Editing a minibinder against an IPExxxVDY family protein

The target is an IPExxxVDY family protein from Bacteroidota, possibly a single domain of it.

Target sequence: MGVKKHKLELAIEEDFCLLGVVADEPDYKLCWLINHALDMNFEKQDELQLFHSKLDEEQVFSNFSYHDQDALITFRIIRNRSENGYFLDELKNIDFLIHIQGDITTTRINSFMQAVGALEPVRMCVPSDLSRIKNKERLMLW

Starting binder sequence: NPLTLEELTEEALTEFMAAFSELPGVEDPENEHSEEEYAEIEALAMENFPRFLEKHLARKRRAQ

The two are predicted to dock like this:
């Protein structure tokens, strides 16, 4: 009961939160737009190379990150689709995941989420309920 | 033939719900939500769908 009332606060209690994004642009353009609109510096990182046991295949996902040294928050934008599946299998209609970790508050997350959702190519940016994700270990690589 | 506004709205709602239902756990047959939890999920949808629809319509105009 109280746990469901705290969807964003539940993400904070686990030292990170997760946003789902539906957008019409590729990862590098989304990151460019966020950098300019929000005065951030997302930079491309090494791709995440992960084994999917049920597919018996390696999967590769694009990965961008930005560390805010003053706020002590790390943001990561991960493409949810690869050539052979999804980063999170439960989220088949979600294009990007934004992983936000560190000294986070509901005010900061809500402000960021609303600013990303206001970007023209972003159709939707809303919180993800982590209790519904079965393979949470993919979200704990950092 | 171009879609009517009603058809475009129905298309947008279908696409919105396909993605939105995956994120805050809207439809999980193994887990019941309280009345208050459903109200919060509905409020989030009401907050986000108008913008989604507006962008959907704008994208359709550009596709001409």
């Amino acid at each position: 009961m109280g746990v469901k009332k705290h969807k964003l606060e539940l993400a904070i209690e686990e030292d990170f939160c997760l946003l789902g994004v539906v957008a019409d642009e590729p990862d590098y353009k989304l990151c460019w737009l966020i950098n300019h609109a929000l005065d951030m510096n997302f930079e491309k990182q090494d791709e995440l190379q992960l084994f999917h046991s049920k597919l018996d295949e390696e999967q590769v996902f694009s990965n961008f990150s930005y560390h805010d040294q003053d706020a002590l928050i790390t943001f990561r934008i991960i493409r949810n689709r690869s050539e052979n599946g999804y980063f999170l299998d439960e989220l088949k209609n979600i294009d990007f995941l934004i992983h936000i970790q560190g000294d986070i508050t509901t005010t900061r997350i809500n402000s960021f989420m609303q600013a990303v959702g206001a970007l023209e190519p972003v159709r939707m940016c809303v919180p993800s309920d982590l209790s519904r994700i079965k393979n949470k270990e993919r979200l704990m690589l950092w | 033939n171009p879609l009517t506004l009603e058809e475009l709205t129905e298309e947008a709602l279908t696409e919105f719900m396909a993605a939105f239902s995956e994120l805050p756990g809207v439809e999980d047959p193994e887990n019941e939500h309280s009345e208050e939890e459903y109200a919060e999920i509905e409020a989030l949808a009401m907050e986000n769908f108008p913008r989604f629809l507006e962008k959907h319509l704008a994208r359709k105009r550009r596709a001409q």

Every structure and binding outcome here comes from prediction, and none has been measured.

Step 1 is Y38E, in the binder's second helix, where the tyrosine has no steady contact with the target. When Y38E is modeled, the complex is essentially unaffected, and the starting design remains the baseline. The glutamate finds no partner either, which probably explains the indifference. Elsewhere, binder L23 loses some packing and binder P24 gains some.

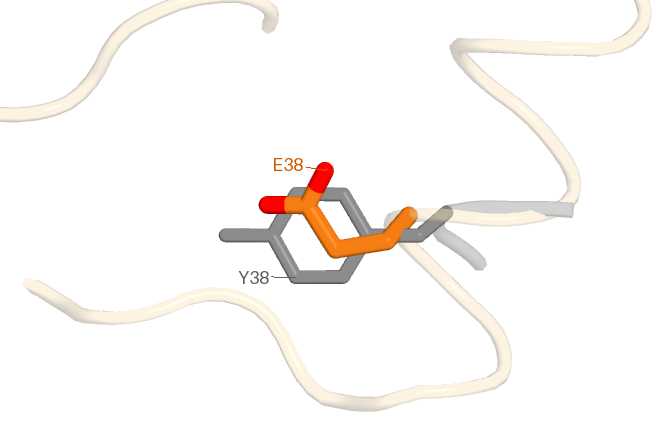
Y38E, with no target residue near enough to draw; close-ups show the old side chain in gray, the new one in orange and target residues in blue. These views use one predicted model apiece and draw its polar contacts as dashes; some don't hold up in repeat predictions, and the text doesn't count them.

Step 2 is K55N. This second-helix lysine hydrogen-bonds to the backbone of target G117, L119 and V122 and rests against E120. With this variant, binding is expected to decrease relative to the baseline, and the edit is dropped. The asparagine bonds to the backbone of target E120 and touches R123, but the original bonds are gone. It is probably too short, and lacks the positive charge, to satisfy that cluster of backbone carbonyls.

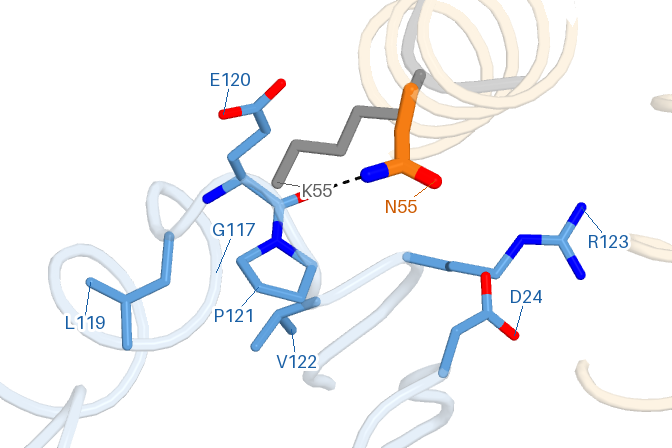
K55N with target D24, G117 and L119 through R123.

Step 3 is E22M, in the first helix. The glutamate lies against target L91 and N93, and hydrogen-bonds to the backbone of K92 and N93 and to the N93 side chain. According to the structural model, E22M greatly decreases binding, so the baseline stands. Methionine still touches target K92 and N93 but makes none of those bonds, and binder L23 and P24 lose backbone hydrogen bonds too. This target loop appears to need a polar partner.

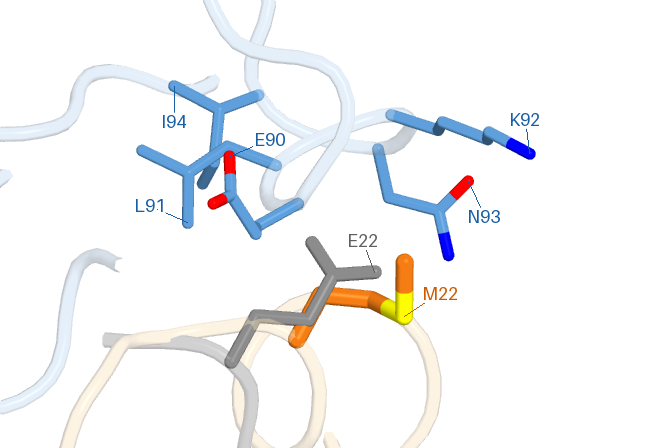
E22M beside target E90, L91, K92, N93 and I94.

Step 4 combines E15Y and L23F in the first helix. E15 forms a salt bridge with target R123, while L23 nestles among target G20, L91, I94, V126 and S128 and shares a backbone hydrogen bond with D129. When the pair is introduced, the predicted complex is far weaker, and neither edit is kept. The binder cannot be placed reliably, so there are no new contacts to read. The loss of the charge, crowding by the larger ring, or both could be responsible.

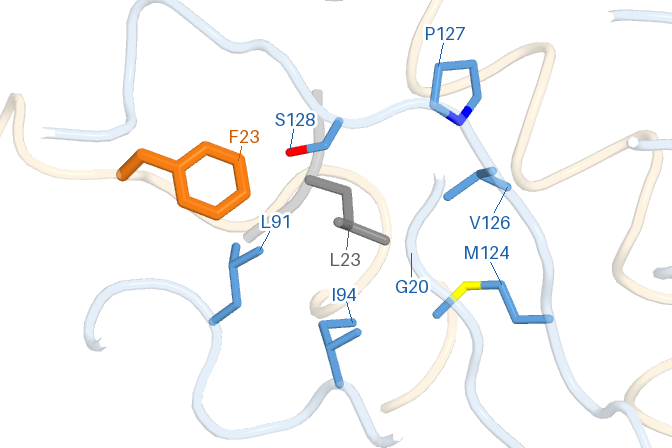
L23F, laid onto the baseline pose, with target G20, L91, I94, M124, V126, P127 and S128.

Step 5 is R51W. From the second helix, the arginine hydrogen-bonds to the backbone of target G117 and leans on G117 and A118. Bearing R51W, the binder is predicted to bind far less strongly, and the edit is discarded. No trustworthy pose emerges. A rigid, bulky indole plausibly cannot reach the backbone the way a long, flexible arginine does.

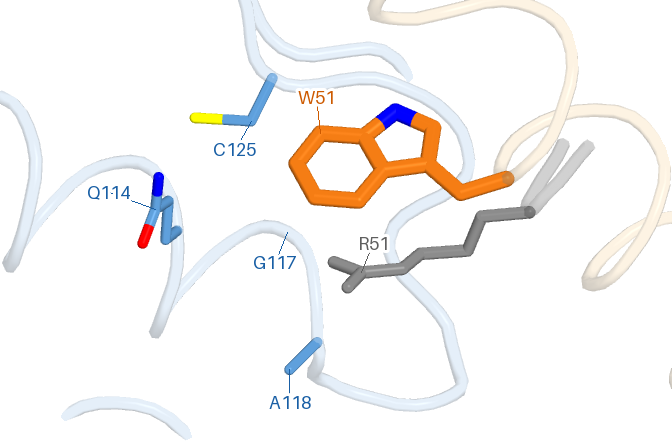
R51W with target Q114, G117, A118 and C125.

Step 6 is F20L, at a first-helix phenylalanine that sits against target M124. When F20L is modeled, the complex is strongly destabilized, and the baseline is unchanged. The variant's placement is too uncertain to assign contacts. Leucine is also hydrophobic, so the size or flat shape of the ring may be what matters.

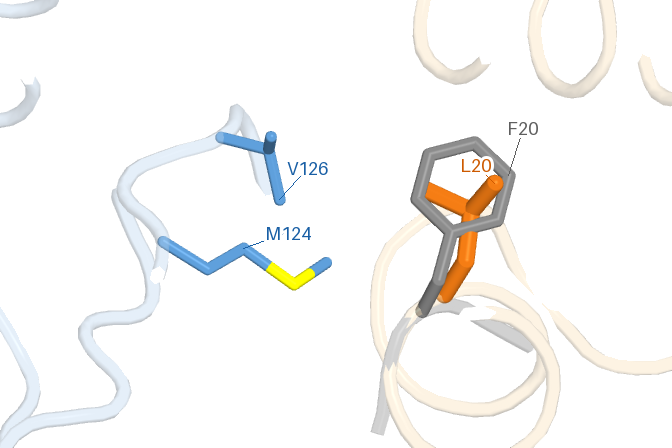
F20L near target M124 and V126.

Step 7 pairs S34N, in the loop between the binder's helices, with E37N, in the second helix. S34 has no steady target contact, and E37 touches target K4. For this variant, binding is expected to stay about level with the baseline, and the edits are not carried forward. Neither asparagine holds a contact, which suggests that the touch on target K4 contributes little in this pose.

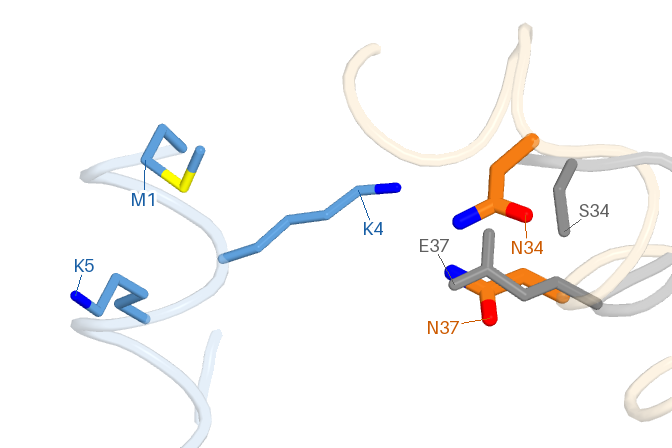
S34N and E37N with target M1, K4 and K5.

Step 8 combines H33F in the loop with E40W in the second helix. H33 hydrogen-bonds to target R132, and E40 only grazes target K4. According to the structural model, the pair greatly increases binding, and it becomes the baseline. F33 lies against target R132, while W40 has no steady contact. The pose shifts: binder F20 reaches target V126, the backbone of binder L23 bonds to target S128, and binder D28 forms a salt bridge with target K134, while binder P24 loses its backbone bond to target K7. An aromatic face suits an arginine, and removing a glutamate may help the binder settle differently, but neither edit can be credited alone.

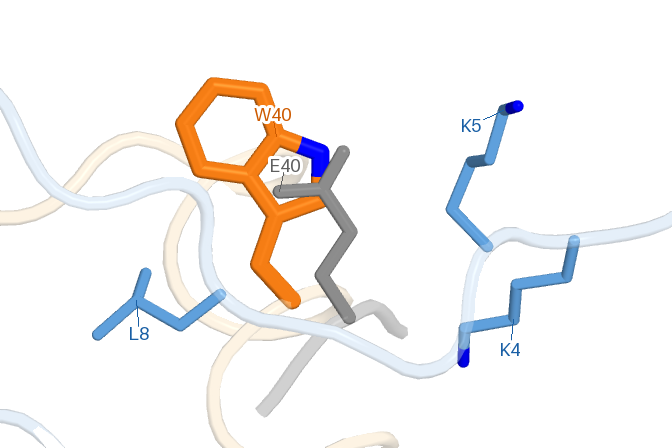
E40W with target K4, K5 and L8.

Step 9 combines F33Q in the loop with F52D in the second helix. Each phenylalanine rests on a target arginine, F33 on R132 and F52 on R123. When these edits are introduced, the computed complex is far weaker, so both rings stay. No dependable pose is available to inspect. Aspartate could in principle pair with arginine, so the result hints that ring packing is worth more than charge here, though the two edits cannot be separated.

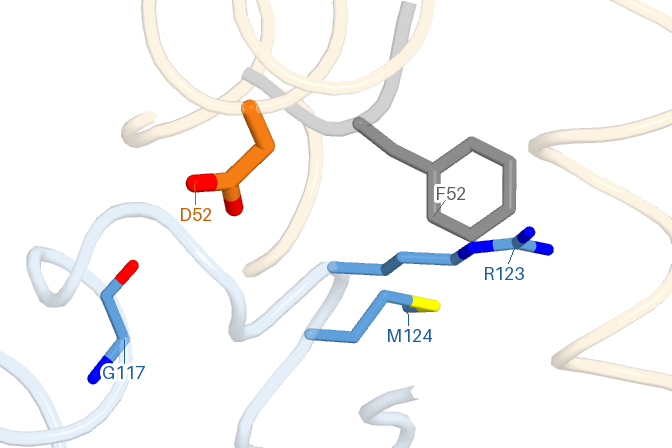
F52D with target G117, R123 and M124.

Step 10 is E37Y. In the current baseline, this second-helix glutamate forms a salt bridge with target R132. Bearing E37Y, the binder is expected to bind less strongly, and the edit is set aside. The tyrosine touches target H6 and hydrogen-bonds to D129, but the bridge to R132 disappears, as do those from binder D28 and E30 to target K134. The charge seemed dispensable in step 7, probably because E37 was not then paired with target R132.

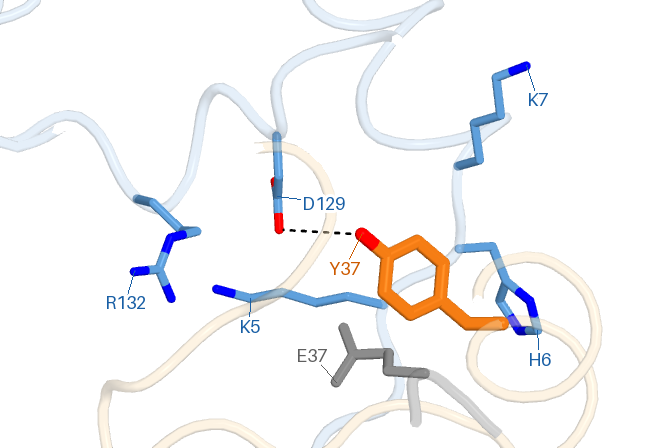
E37Y among target K5, H6, K7, D129 and R132.

Step 11 is P24Q, at the end of the first helix, where the proline only brushes target D129 and R132. When P24Q is modeled, the complex is stabilized, and the edit joins H33F and E40W in the baseline. The glutamine hydrogen-bonds to the backbone of target P127. Binder N31 gains a bond to the backbone of target R132, and binder A19 meets target M124. In exchange, binder F20 loosens its packing, binder A18 loses its bond to target N93, and binder D28 nears the like-charged target E90. The gain may come from the new hydrogen bonds, from a backbone freed of proline's constraint, or from both.

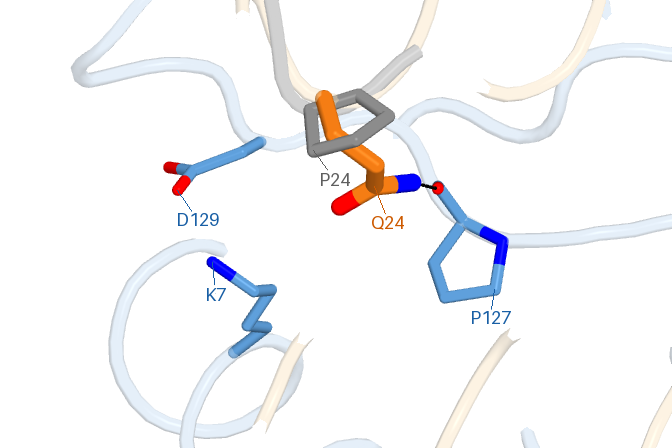
P24Q with target K7, P127 and D129.

Step 12 combines K55M and H56E in the second helix. K55 still bonds to the backbone of target G117, L119 and V122, and H56 hydrogen-bonds to target R123. With this variant, binding is expected to fall sharply relative to the baseline, and both edits are dropped. E56 forms a salt bridge with target R123, and M55 lies against target A23, D24, P121 and R123 without the lysine's bonds. Their loss is a likely cause, in line with step 2, although H56E may contribute.

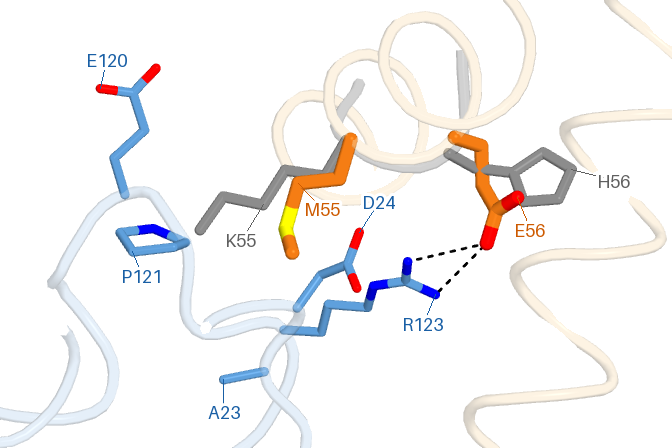
K55M and H56E, with the old binder laid onto the new pose, beside target A23, D24, E120, P121 and R123.

Step 13 is F16Y, at a first-helix ring that contacts target M124. According to the structural model, F16Y greatly decreases binding, and the baseline holds. The tyrosine keeps the contact with target M124, while binder A19 leaves target N93 and binder D28 loses its bridge to target K134. These changes do not readily explain so large a drop. One possibility is that the added hydroxyl is poorly accommodated in a nonpolar spot.

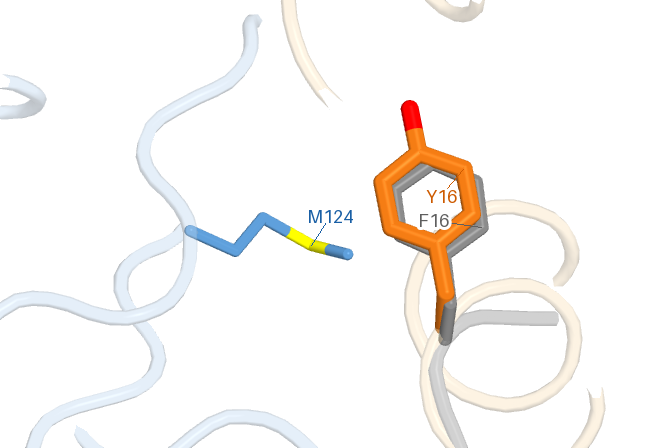
F16Y against target M124.

Step 14 combines E37Y and E47D in the second helix. E37 forms a salt bridge with target R132, and E47 forms one with target K4. When both edits are introduced, the predicted complex is weaker, and neither is kept. Y37 now lies along target K5 and K7 and hydrogen-bonds to K7, while the shorter D47 has no steady partner. The lost bridges probably outweigh the new contacts. E37Y was already unfavorable alone, so the cost of E47D is unclear.

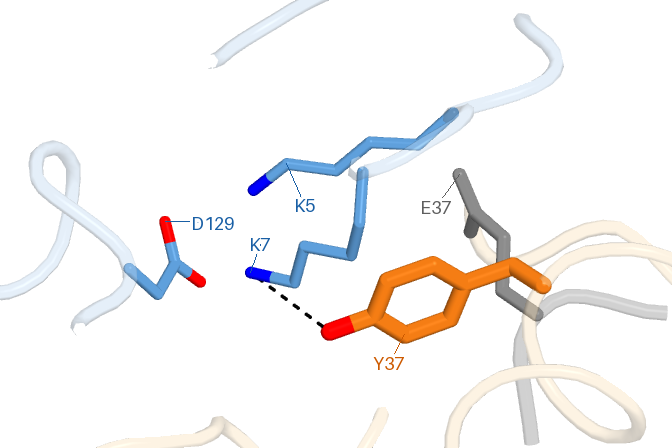
E37Y, with the old binder laid onto the new pose, near target K5, K7 and D129.

Step 15 is K55R, again at the lysine that bonds to the backbone of target G117, L119 and V122. Bearing K55R, the binder is predicted to bind with about the same strength, and the baseline keeps lysine. Arginine preserves those bonds and adds others to the backbone of target A118 and E120. A long, positively charged donor seems to be the requirement, and the extra bonds bring no evident benefit.

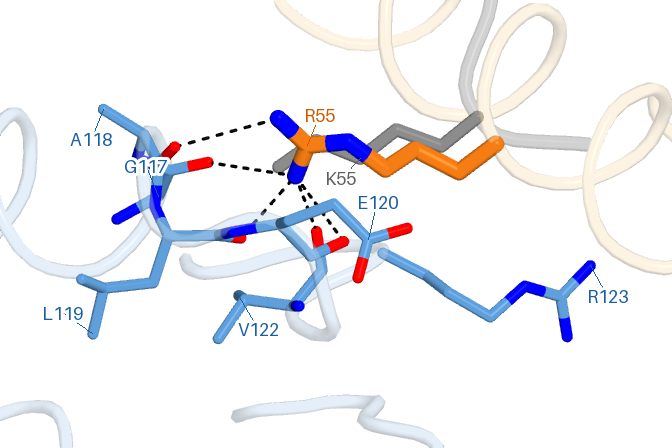
K55R with target G117, A118, L119, E120, V122 and R123.

Step 16 is F20W. In this baseline, the phenylalanine makes only glancing contact with target M124 and V126. When F20W is modeled, the complex is destabilized, and the edit is left out. Tryptophan does settle against target V126, but binder N48 loses its contact with that residue and binder A19 parts from target N93. The larger ring may displace its neighbors. Together with step 6, this suggests a site sized for phenylalanine.

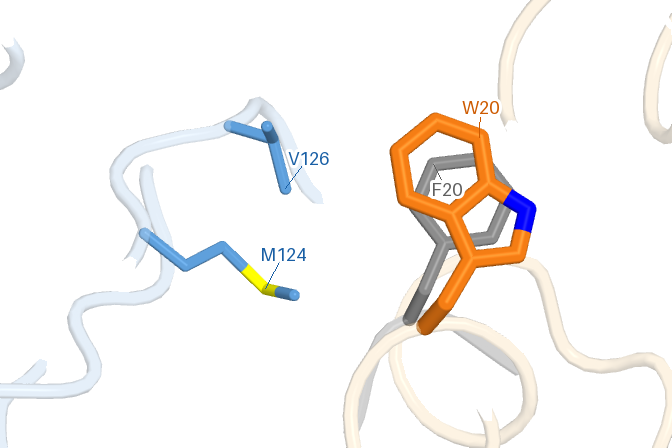
F20W with target M124 and V126.

The best design overall carries P24Q, H33F and E40W. It is predicted to bind far better than the starting design, and its interface is modeled with confidence.

Final binder sequence: NPLTLEELTEEALTEFMAAFSELQGVEDPENEFSEEEYAWIEALAMENFPRFLEKHLARKRRAQ

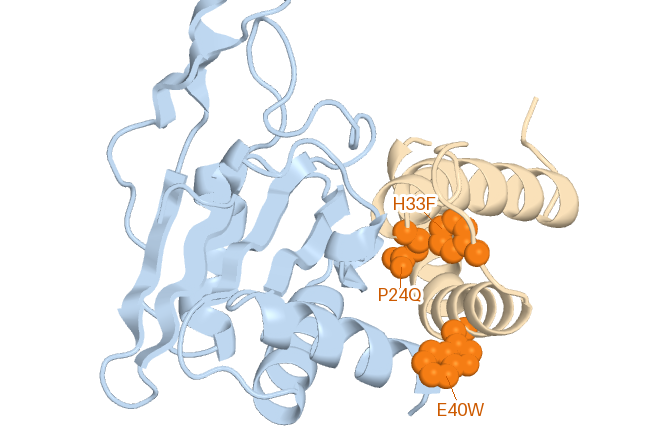
The whole final complex, with the target in pale blue, the binder in pale orange and the side chains that differ from the start as orange spheres.

Against this target, the predictions favor a binder that hydrogen-bonds to exposed backbone. That means glutamate at binder position 22 for target K92 and N93, glutamine at 24 for target P127, arginine at 51 for target G117, and lysine or arginine at 55 for target G117, L119 and V122. They also favor closely fitted nonpolar packing, with phenylalanines at binder positions 16 and 20 near target M124. Binder L23, by target L91 and I94, and binder E15, F52 and H56, around target R123, look worth keeping, though each was changed only in a paired edit.

Around target R132 and K134, the favored design offers an aromatic ring at binder position 33 and acidic side chains at 28, 30 and 37. Binder W40, which arrived together with F33, touches target V3 in the final model. Binder positions 34 and 38 appear tolerant of the changes tried. The predictions argue against trading hydrogen bonds or salt bridges for packing alone, putting a short or uncharged side chain at 55, adding a hydroxyl at 16, and making the side chain at 20 either smaller or larger.